Designing a minibinder for tRNA 2-thiouridine synthesizing protein E

The starting design is a helical minibinder of 69 residues that rests its first, second and fourth helices against the target, tRNA 2-thiouridine synthesizing protein E from Paucidesulfovibrio. All structures and binding effects described here are computed, and none is measured.

Target sequence: MATVEFNGKSFEVDEDGFLQSFDGWNPDWVEYVKEQEGIAEITDDHQKVIEFLQDYYKKNGIAPMVRILSKVTGFKLKQIYELFPSGPGKGACKMAGLPKPTGCV

Starting design: NRKLKVERVMFELDFMFINYDMEFFKKSSDKEIIKIIKHFFGLDDEEATEVFKEFFGFDPDYVRDLLNQ

Co-folded model of the target and the binder:
């Protein structure tokens, strides 16, 4: 367990840099991950993905499958990599404040 | 059954892209991605076309053209 300090706020993260709990998310987390990913600007397209991921997680308790993310947002997988250099999981889900998926590794 | 195989492959791809670093996808052309995934899952051309149509949103004629190159 580690703590990230950014913009006067503290975030509890796991070994891979994901928030321990979605409850710890606020908009400053987006700015922190943006800087870690080397993203120049958070655009409306980024926000569309983040909002979908958060809404889906709030309803279902898990991250959506990539196919669902792509279909609902209208972004093909290559476009998601353009928005989030580390991809839909380590990039987009992390920025959205979702905890690291546990059922996959 | 071919339908079940395609659905299983798409479920596996969903899982892989959300949970793993898929570096080859980021670094590879569409043609290379199609060939890699086809080989990895042991798909024939029809199965690969269906997977790339349904999972990746590719035009099936585009996929067929790339497979024939």
């Amino acid at each position: 367990m580690a703590t990230v300090e950014f913009n006067g706020k503290s975030f509890e993260v796991d070994e891979d840099g994901f928030l321990q709990s979605f409850d710890g998310w606020n908009p400053d987390w987006v700015e922190y991950v943006k800087e870690q990913e080397g993203i120049a600007e958070i655009t409306d397209d980024h926000q569309k993905v983040i909002e979908f991921l958060q809404d889906y997680y709030k309803k279902n308790g898990i991250a959506p499958m990539v196919r669902i993310l792509s279909k609902v947002t209208g972004f093909k997988l290559k476009q998601i990599y353009e928005l989030f250099p580390s991809g839909p999981g380590k990039g987009a889900c992390k920025m959205a404040g979702l905890p690291k998926p546990t059922g996959c590794v | 059954n071919r339908k079940l195989k395609v659905e299983r492959v798409m479920f596996e791809l969903d899982f892989m892209f959300i949970n793993y670093d898929m570096e080859f996808f980021k670094k590879s052309s569409d043609k290379e991605i199609i060939k890699i995934i086809k080989h990895f899952f042991g798909l024939d051309d029809e199965e690969a076309t269906e997977v790339f149509k349904e999972f990746f949103g590719f035009d099936p004629d585009y996929v067929r053209d790339l497979l024939n190159q």

Along binder helix 1, M10, F11, D14, F15, F17 and I18 cover a target surface that includes M65, V66, R67, L77, Y81 and C104. From helix 2, F25 and K26 meet the area around target Y81, while helix 4 sets F55 against target V66 and R67, and F56 against target L77. Each candidate is made from the best design so far, called the template, and is compared with it.

1. Q: What does D21G, in a binder loop, do? A: It is predicted to impair binding, so the template stays. D21 only grazes target K90, yet with glycine the binder cannot be placed reliably. Added backbone flexibility is one possible cause.

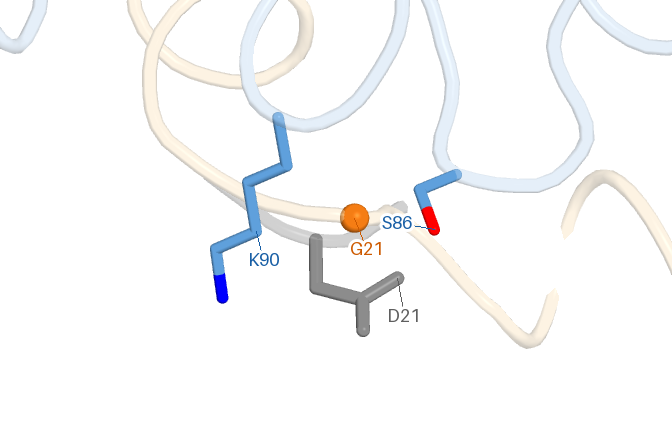
D21G beside target S86 and K90, with the old side chain gray, the new one orange and target residues blue. Each close-up shows one of several predicted models, with close polar atoms joined by dashes; the text goes by what most predictions agree on, which may be fewer bonds.

2. Q: How does Y20E, an acid for an aromatic ring in the same loop, fare? A: It is superior by the score and becomes the template. Neither tyrosine nor glutamate touches the target consistently, so the contacts do not explain the gain.

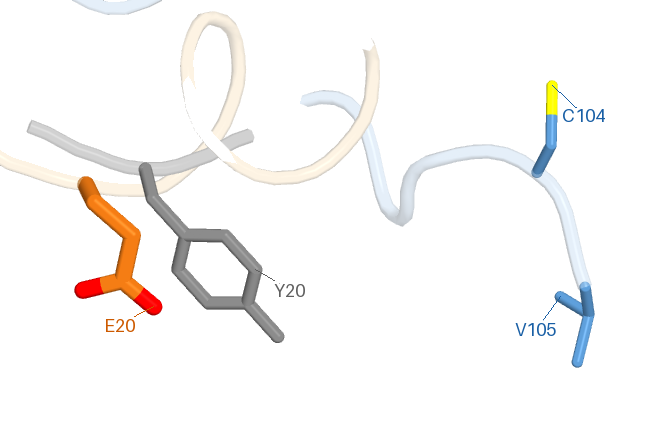
Y20E, shown with target C104 and V105.

3. Q: What follows from F11N+D21G+F55M, spanning helix 1, the loop and helix 4? A: The calculation strongly disfavors it, and it is dropped. In the template, F11 lies against target M65, D21 now forms a salt bridge with target K90, and F55 covers target V66 and R67. The candidate has no dependable pose, and the blame cannot be apportioned, although D21G was unfavorable alone.

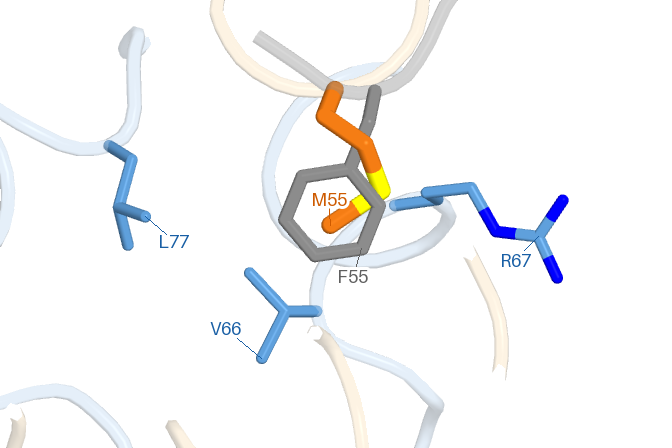
F55M near target V66, R67 and L77.

4. Q: What happens when G57M gives a side chain to the loop after helix 4? A: The swap is predicted to be beneficial and is carried forward. Glycine scarcely reaches target K76, whereas methionine settles against both S70 and K76. Its flexible, nonpolar chain probably covers surface that glycine leaves open, such as the hydrocarbon stem of the lysine.

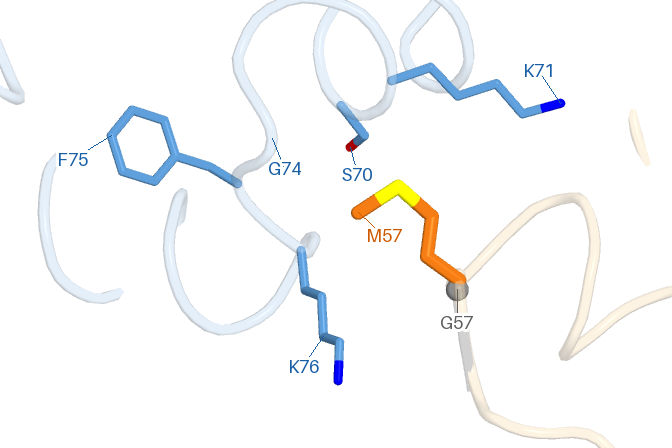
G57M among target S70, K71, G74, F75 and K76.

5. Q: How does helix 1 take D14M? A: This swap is predicted to be very harmful and is discarded. D14 fits against target M65 and V66 and hydrogen-bonds to the V66 backbone, while the methionine version finds no reliable placement. A short carboxylate may anchor the helix in a way that a longer, nonpolar chain cannot.

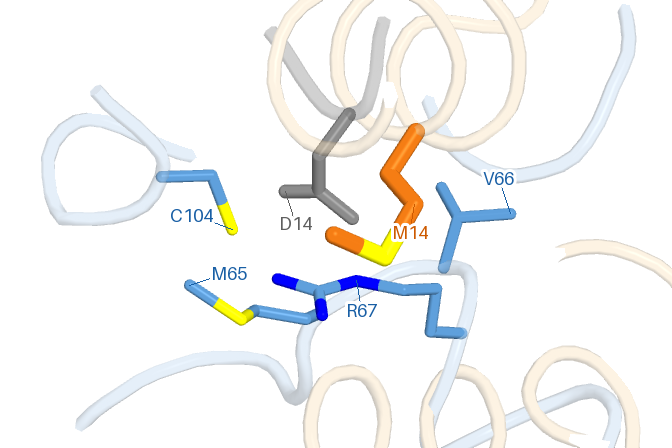
D14M laid onto the template's pose, with target M65, V66 and R67.

6. Q: What comes of M10F+E54W+F55W, which enlarges side chains on helices 1 and 4? A: It is far inferior by the score, and the template stands. M10 and F55 lean on target R67, E54 brushes it, and F55 also meets target V66. After the swaps the binder's position is uncertain. Crowding around R67 is plausible, but no single swap can be blamed.

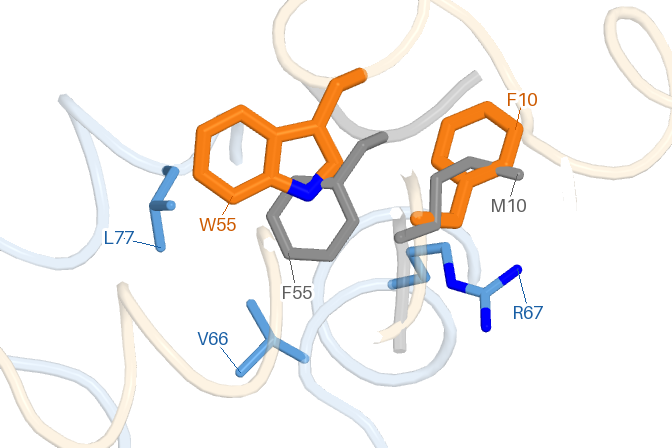
F55W and M10F laid onto the template's pose, with target V66, R67 and L77.

7. Q: What is the effect of F11N+I18M+F58E, in helix 1 and the loop after helix 4? A: The set is predicted to improve binding, and all three swaps enter the template. N11 trades the ring's contact with target M65 for a hydrogen bond to R67. M18 keeps isoleucine's contacts with target V66 and P101 but reaches C93 in place of C104. E58 forms a salt bridge with target K76, where phenylalanine had no lasting partner. Binder D14 also stops nestling against target V66 and engages R67 through packing, a backbone hydrogen bond and a salt bridge. Better pairing with the target's positive charges may explain the gain, though the credit belongs to the set.

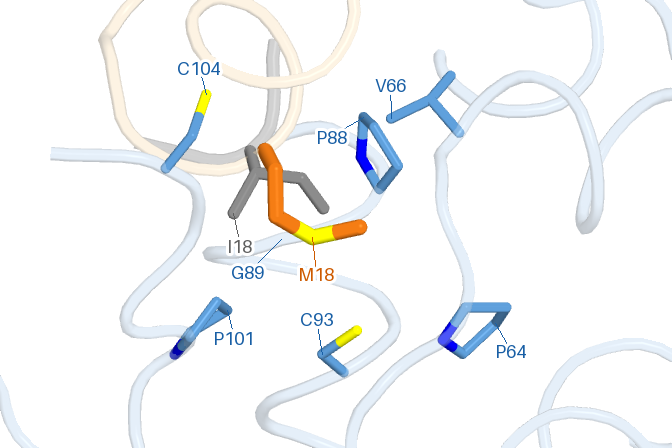
I18M with target V66, C93, P101, C104 and their neighbors.

8. Q: Does the hydroxyl that F17Y adds to helix 1 matter? A: It is predicted to be highly deleterious, so phenylalanine stays. F17 touches target V66, L77 and Y81. Tyrosine loses V66, and binder F25 comes away from target L77, K78 and Y81. The polar hydroxyl seems to fit this largely hydrophobic patch poorly and to unsettle helix 2 as well.

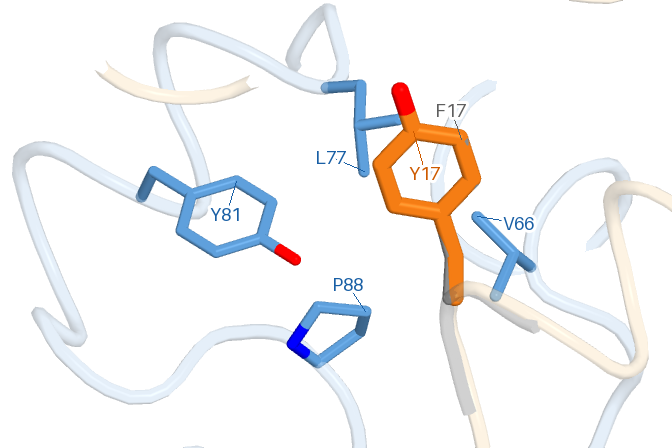
F17Y beside target V66, L77, Y81 and P88.

9. Q: How do the loop swaps E20D+D21W+E58D compare with the template? A: They are strongly disfavored by the calculation and are not kept. Where E20 only skims target K90, D20 rests against it and hydrogen-bonds to its backbone. D58 preserves the salt bridge to target K76. W21, however, gives up the salt bridge to K90 and finds no stable partner. That loss is a likely contributor, though it is not isolated here.

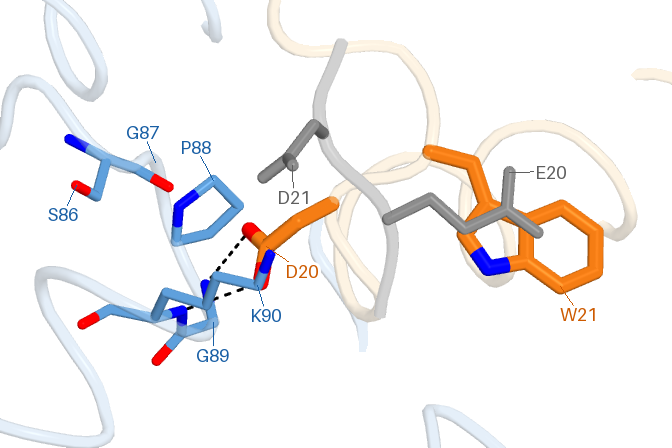
E20D and D21W alongside target S86 through K90.

10. Q: What does F17M+K26W+I33K do across the first three helices? A: It is predicted to impair binding severely and is set aside. M17 retains target V66 and L77, but meets Y81 through a backbone hydrogen bond instead of packing. W26 spreads over target L77, K78 and Y81, giving up lysine's hydrogen bond to P85, and K33 loses isoleucine's faint touch on target K78. Binder F55 gains target L77, but binder F25 loses L77 and K78, and the D21 bridge to target K90 breaks. The tryptophan may be displacing F25, among other effects.

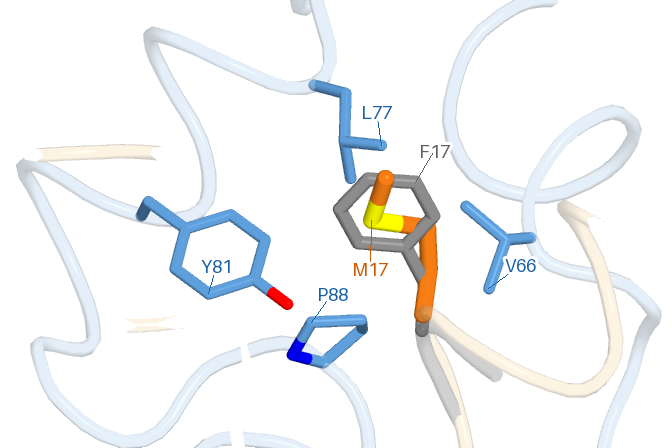
F17M with target V66, L77, Y81 and P88.

11. Q: What if K26E reverses a charge on helix 2? A: The candidate is inferior by the score, and lysine remains. Both residues lie against target Y81, but only lysine hydrogen-bonds to the backbone of target P85. A glutamate side chain cannot donate a hydrogen bond to a carbonyl, which probably accounts for the decline.

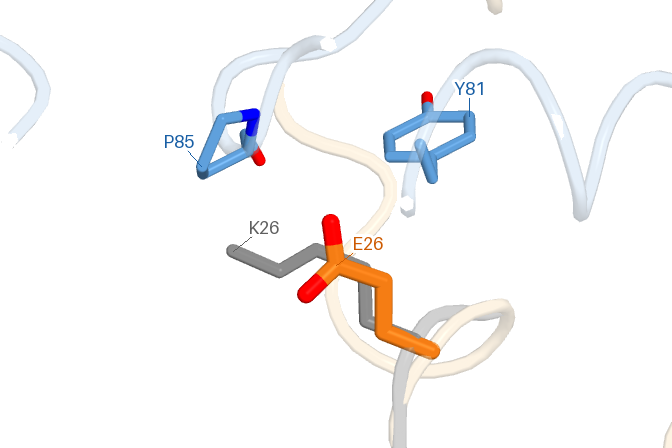
K26E next to target Y81 and P85.

12. Q: How does F55H, a change of ring on helix 4, turn out? A: It is predicted to be harmful and is not adopted. Histidine holds on to target R67 but loses V66, while binder M18 picks up target G89. The smaller, more polar ring is presumably a poorer cover for the valine.

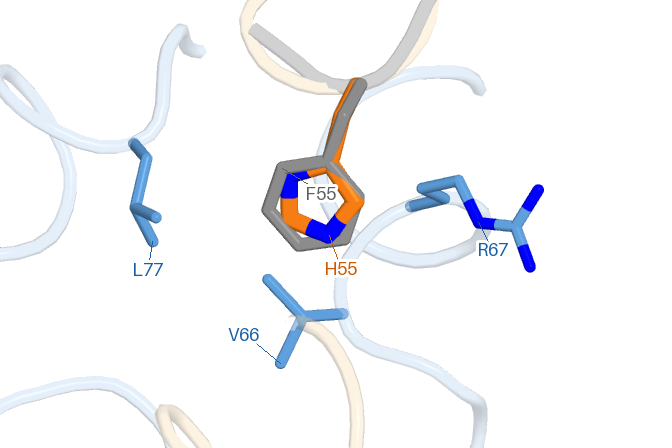
F55H facing target V66, R67 and L77.

13. Q: What results from placing an amide on helix 1 with M18N? A: The calculation disfavors it, leaving the template as it is. Methionine spans target V66, C93 and P101, whereas asparagine reaches only P101. It appears too short and polar for this nonpolar site.

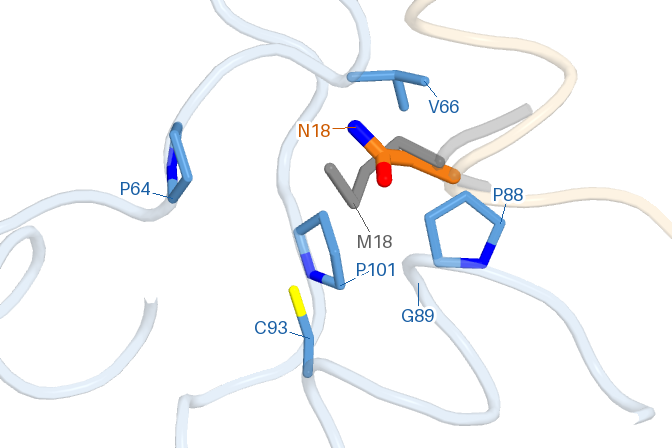
M18N amid target V66, C93, P101 and nearby residues.

14. Q: Where does E7V+F17W+F25L, on helices 1 and 2, lead? A: It is predicted to be very deleterious and goes no further. V7 forfeits a salt bridge with target R67, W17 keeps target L77 and Y81 but not V66, and L25 has no steady hold on the patch that phenylalanine covered. Binder M18, D21 and F55 also lose target C93, K90 and V66, respectively. Such scattered losses suggest that the whole binder shifts.

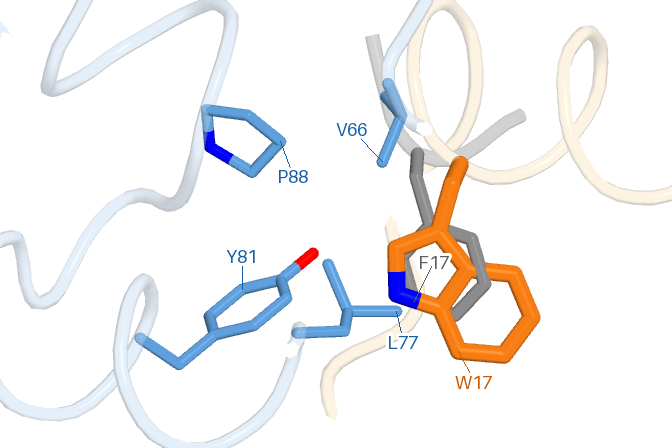
F17W shown with target V66, L77, Y81 and P88.

15. Q: What does F25L on helix 2 do alone? A: It is far inferior by the score, so F25 is retained. Leucine still touches target L77 and Y81 but misses K78. The broad ring may fill this surface more completely, although that lost contact hardly explains so large a drop.

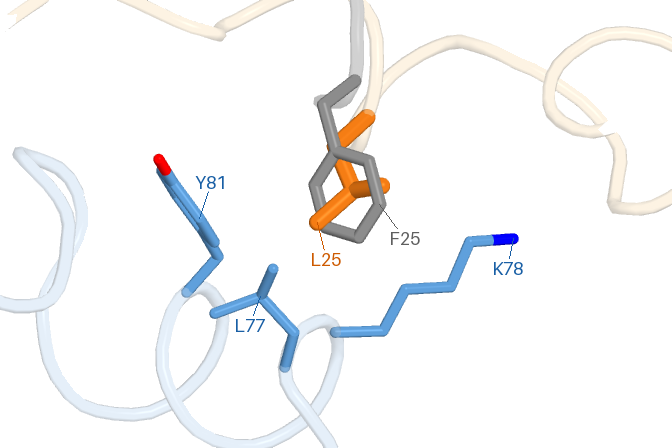
F25L beside target L77, K78 and Y81.

16. Q: How does helix 1 respond to the aromatic side chain of M18Y? A: The swap is predicted to impair binding, and methionine stays. Tyrosine keeps target V66, C93 and P101, adds P64, M65, P88 and G89, and hydrogen-bonds to the P64 backbone. Meanwhile binder D14 no longer presses against target R67, and binder D21 loses its salt bridge to target K90. The bulky ring may gain its local contacts at the expense of the fit elsewhere.

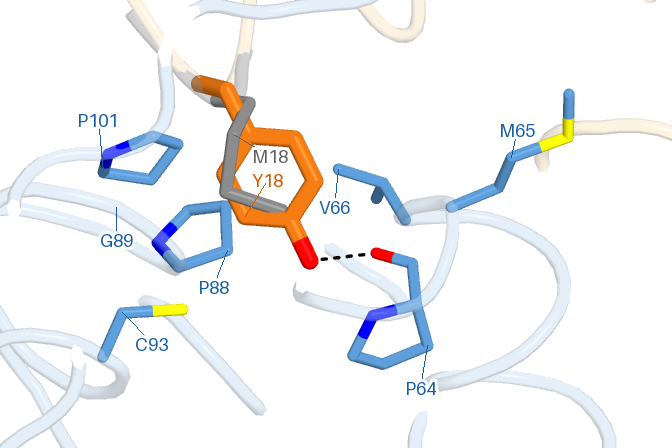
M18Y among target P64, M65, V66, P88, G89, C93 and P101.

17. Q: What about F25I, which puts a beta-branched residue on helix 2? A: It is disfavored by the calculation, and the template is unchanged. Isoleucine maintains contact with target K78 and Y81 but lets go of L77. Like leucine, it seems unable to span everything the ring does.

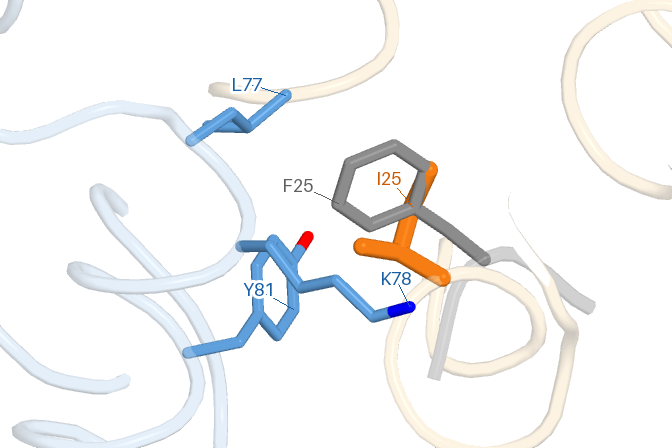
F25I near target L77, K78 and Y81.

18. Q: What is the outcome of N11Y+F17H+I33L, on helices 1 and 3? A: The combination is predicted to be highly harmful and is left behind. Y11 exchanges the hydrogen bond to target R67 for contact with M65. H17 keeps target L77 and Y81 and hydrogen-bonds to the latter, but loses V66. L33, like isoleucine, only grazes target K78. Binder M18 gains target P88 and G89, while binder D14 regains packing with target V66 but surrenders its hold on R67. Both the weakened network around R67 and the polar ring at binder position 17 may contribute.

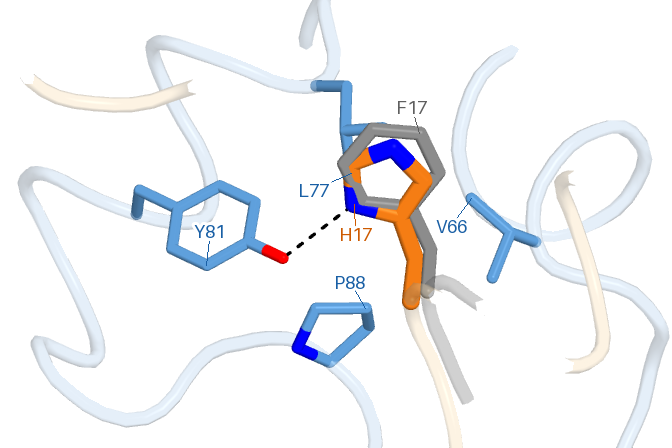
F17H with target V66, L77, Y81 and P88.

The best design overall is candidate 7, which carries F11N+I18M+Y20E+G57M+F58E. It is far superior to the starting design by the score, and its interface is predicted with confidence.

Final design: NRKLKVERVMNELDFMFMNEDMEFFKKSSDKEIIKIIKHFFGLDDEEATEVFKEFFMEDPDYVRDLLNQ

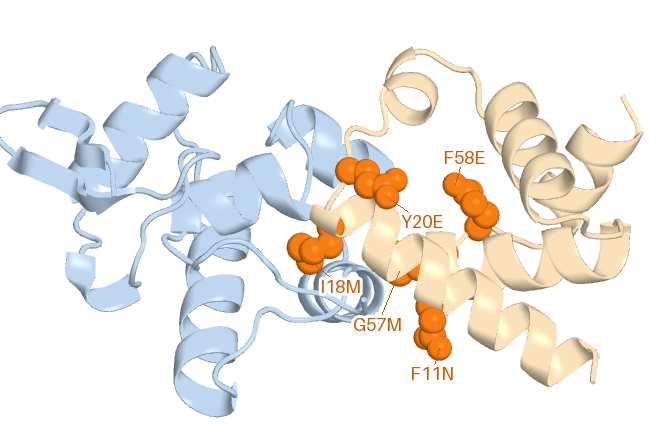
The whole final complex, with the target pale blue, the binder pale orange and side chains that differ from the start as orange spheres.

For this target, the predictions favor a closely fitted hydrophobic center. They prefer phenylalanine at binder positions 17, 25 and 55, together covering target V66, R67, L77, K78 and Y81. At binder position 18, facing target V66, C93 and P101, methionine is favored over asparagine and tyrosine, though it is never compared with isoleucine in isolation. Methionine is also preferred to glycine at position 57, where it ends up against target S70, K71 and K76.

Around that center, the favored design offers polar partners to the target's basic side chains and exposed backbone. Binder E7, N11 and D14 engage target R67, while binder D21, D30 and E58 pair with target K90, K78 and K76, respectively. Binder D14 and K26 hydrogen-bond to the target backbone. Among these, single swaps support D14, D21 and K26, and another favors glutamate over tyrosine at position 20 without a clear structural reason.

The predictions argue against removing those polar anchors, making the central rings more polar, or replacing F25 with a branched aliphatic chain. They also caution against bulk that adds contacts at one site while loosening the rest of the interface.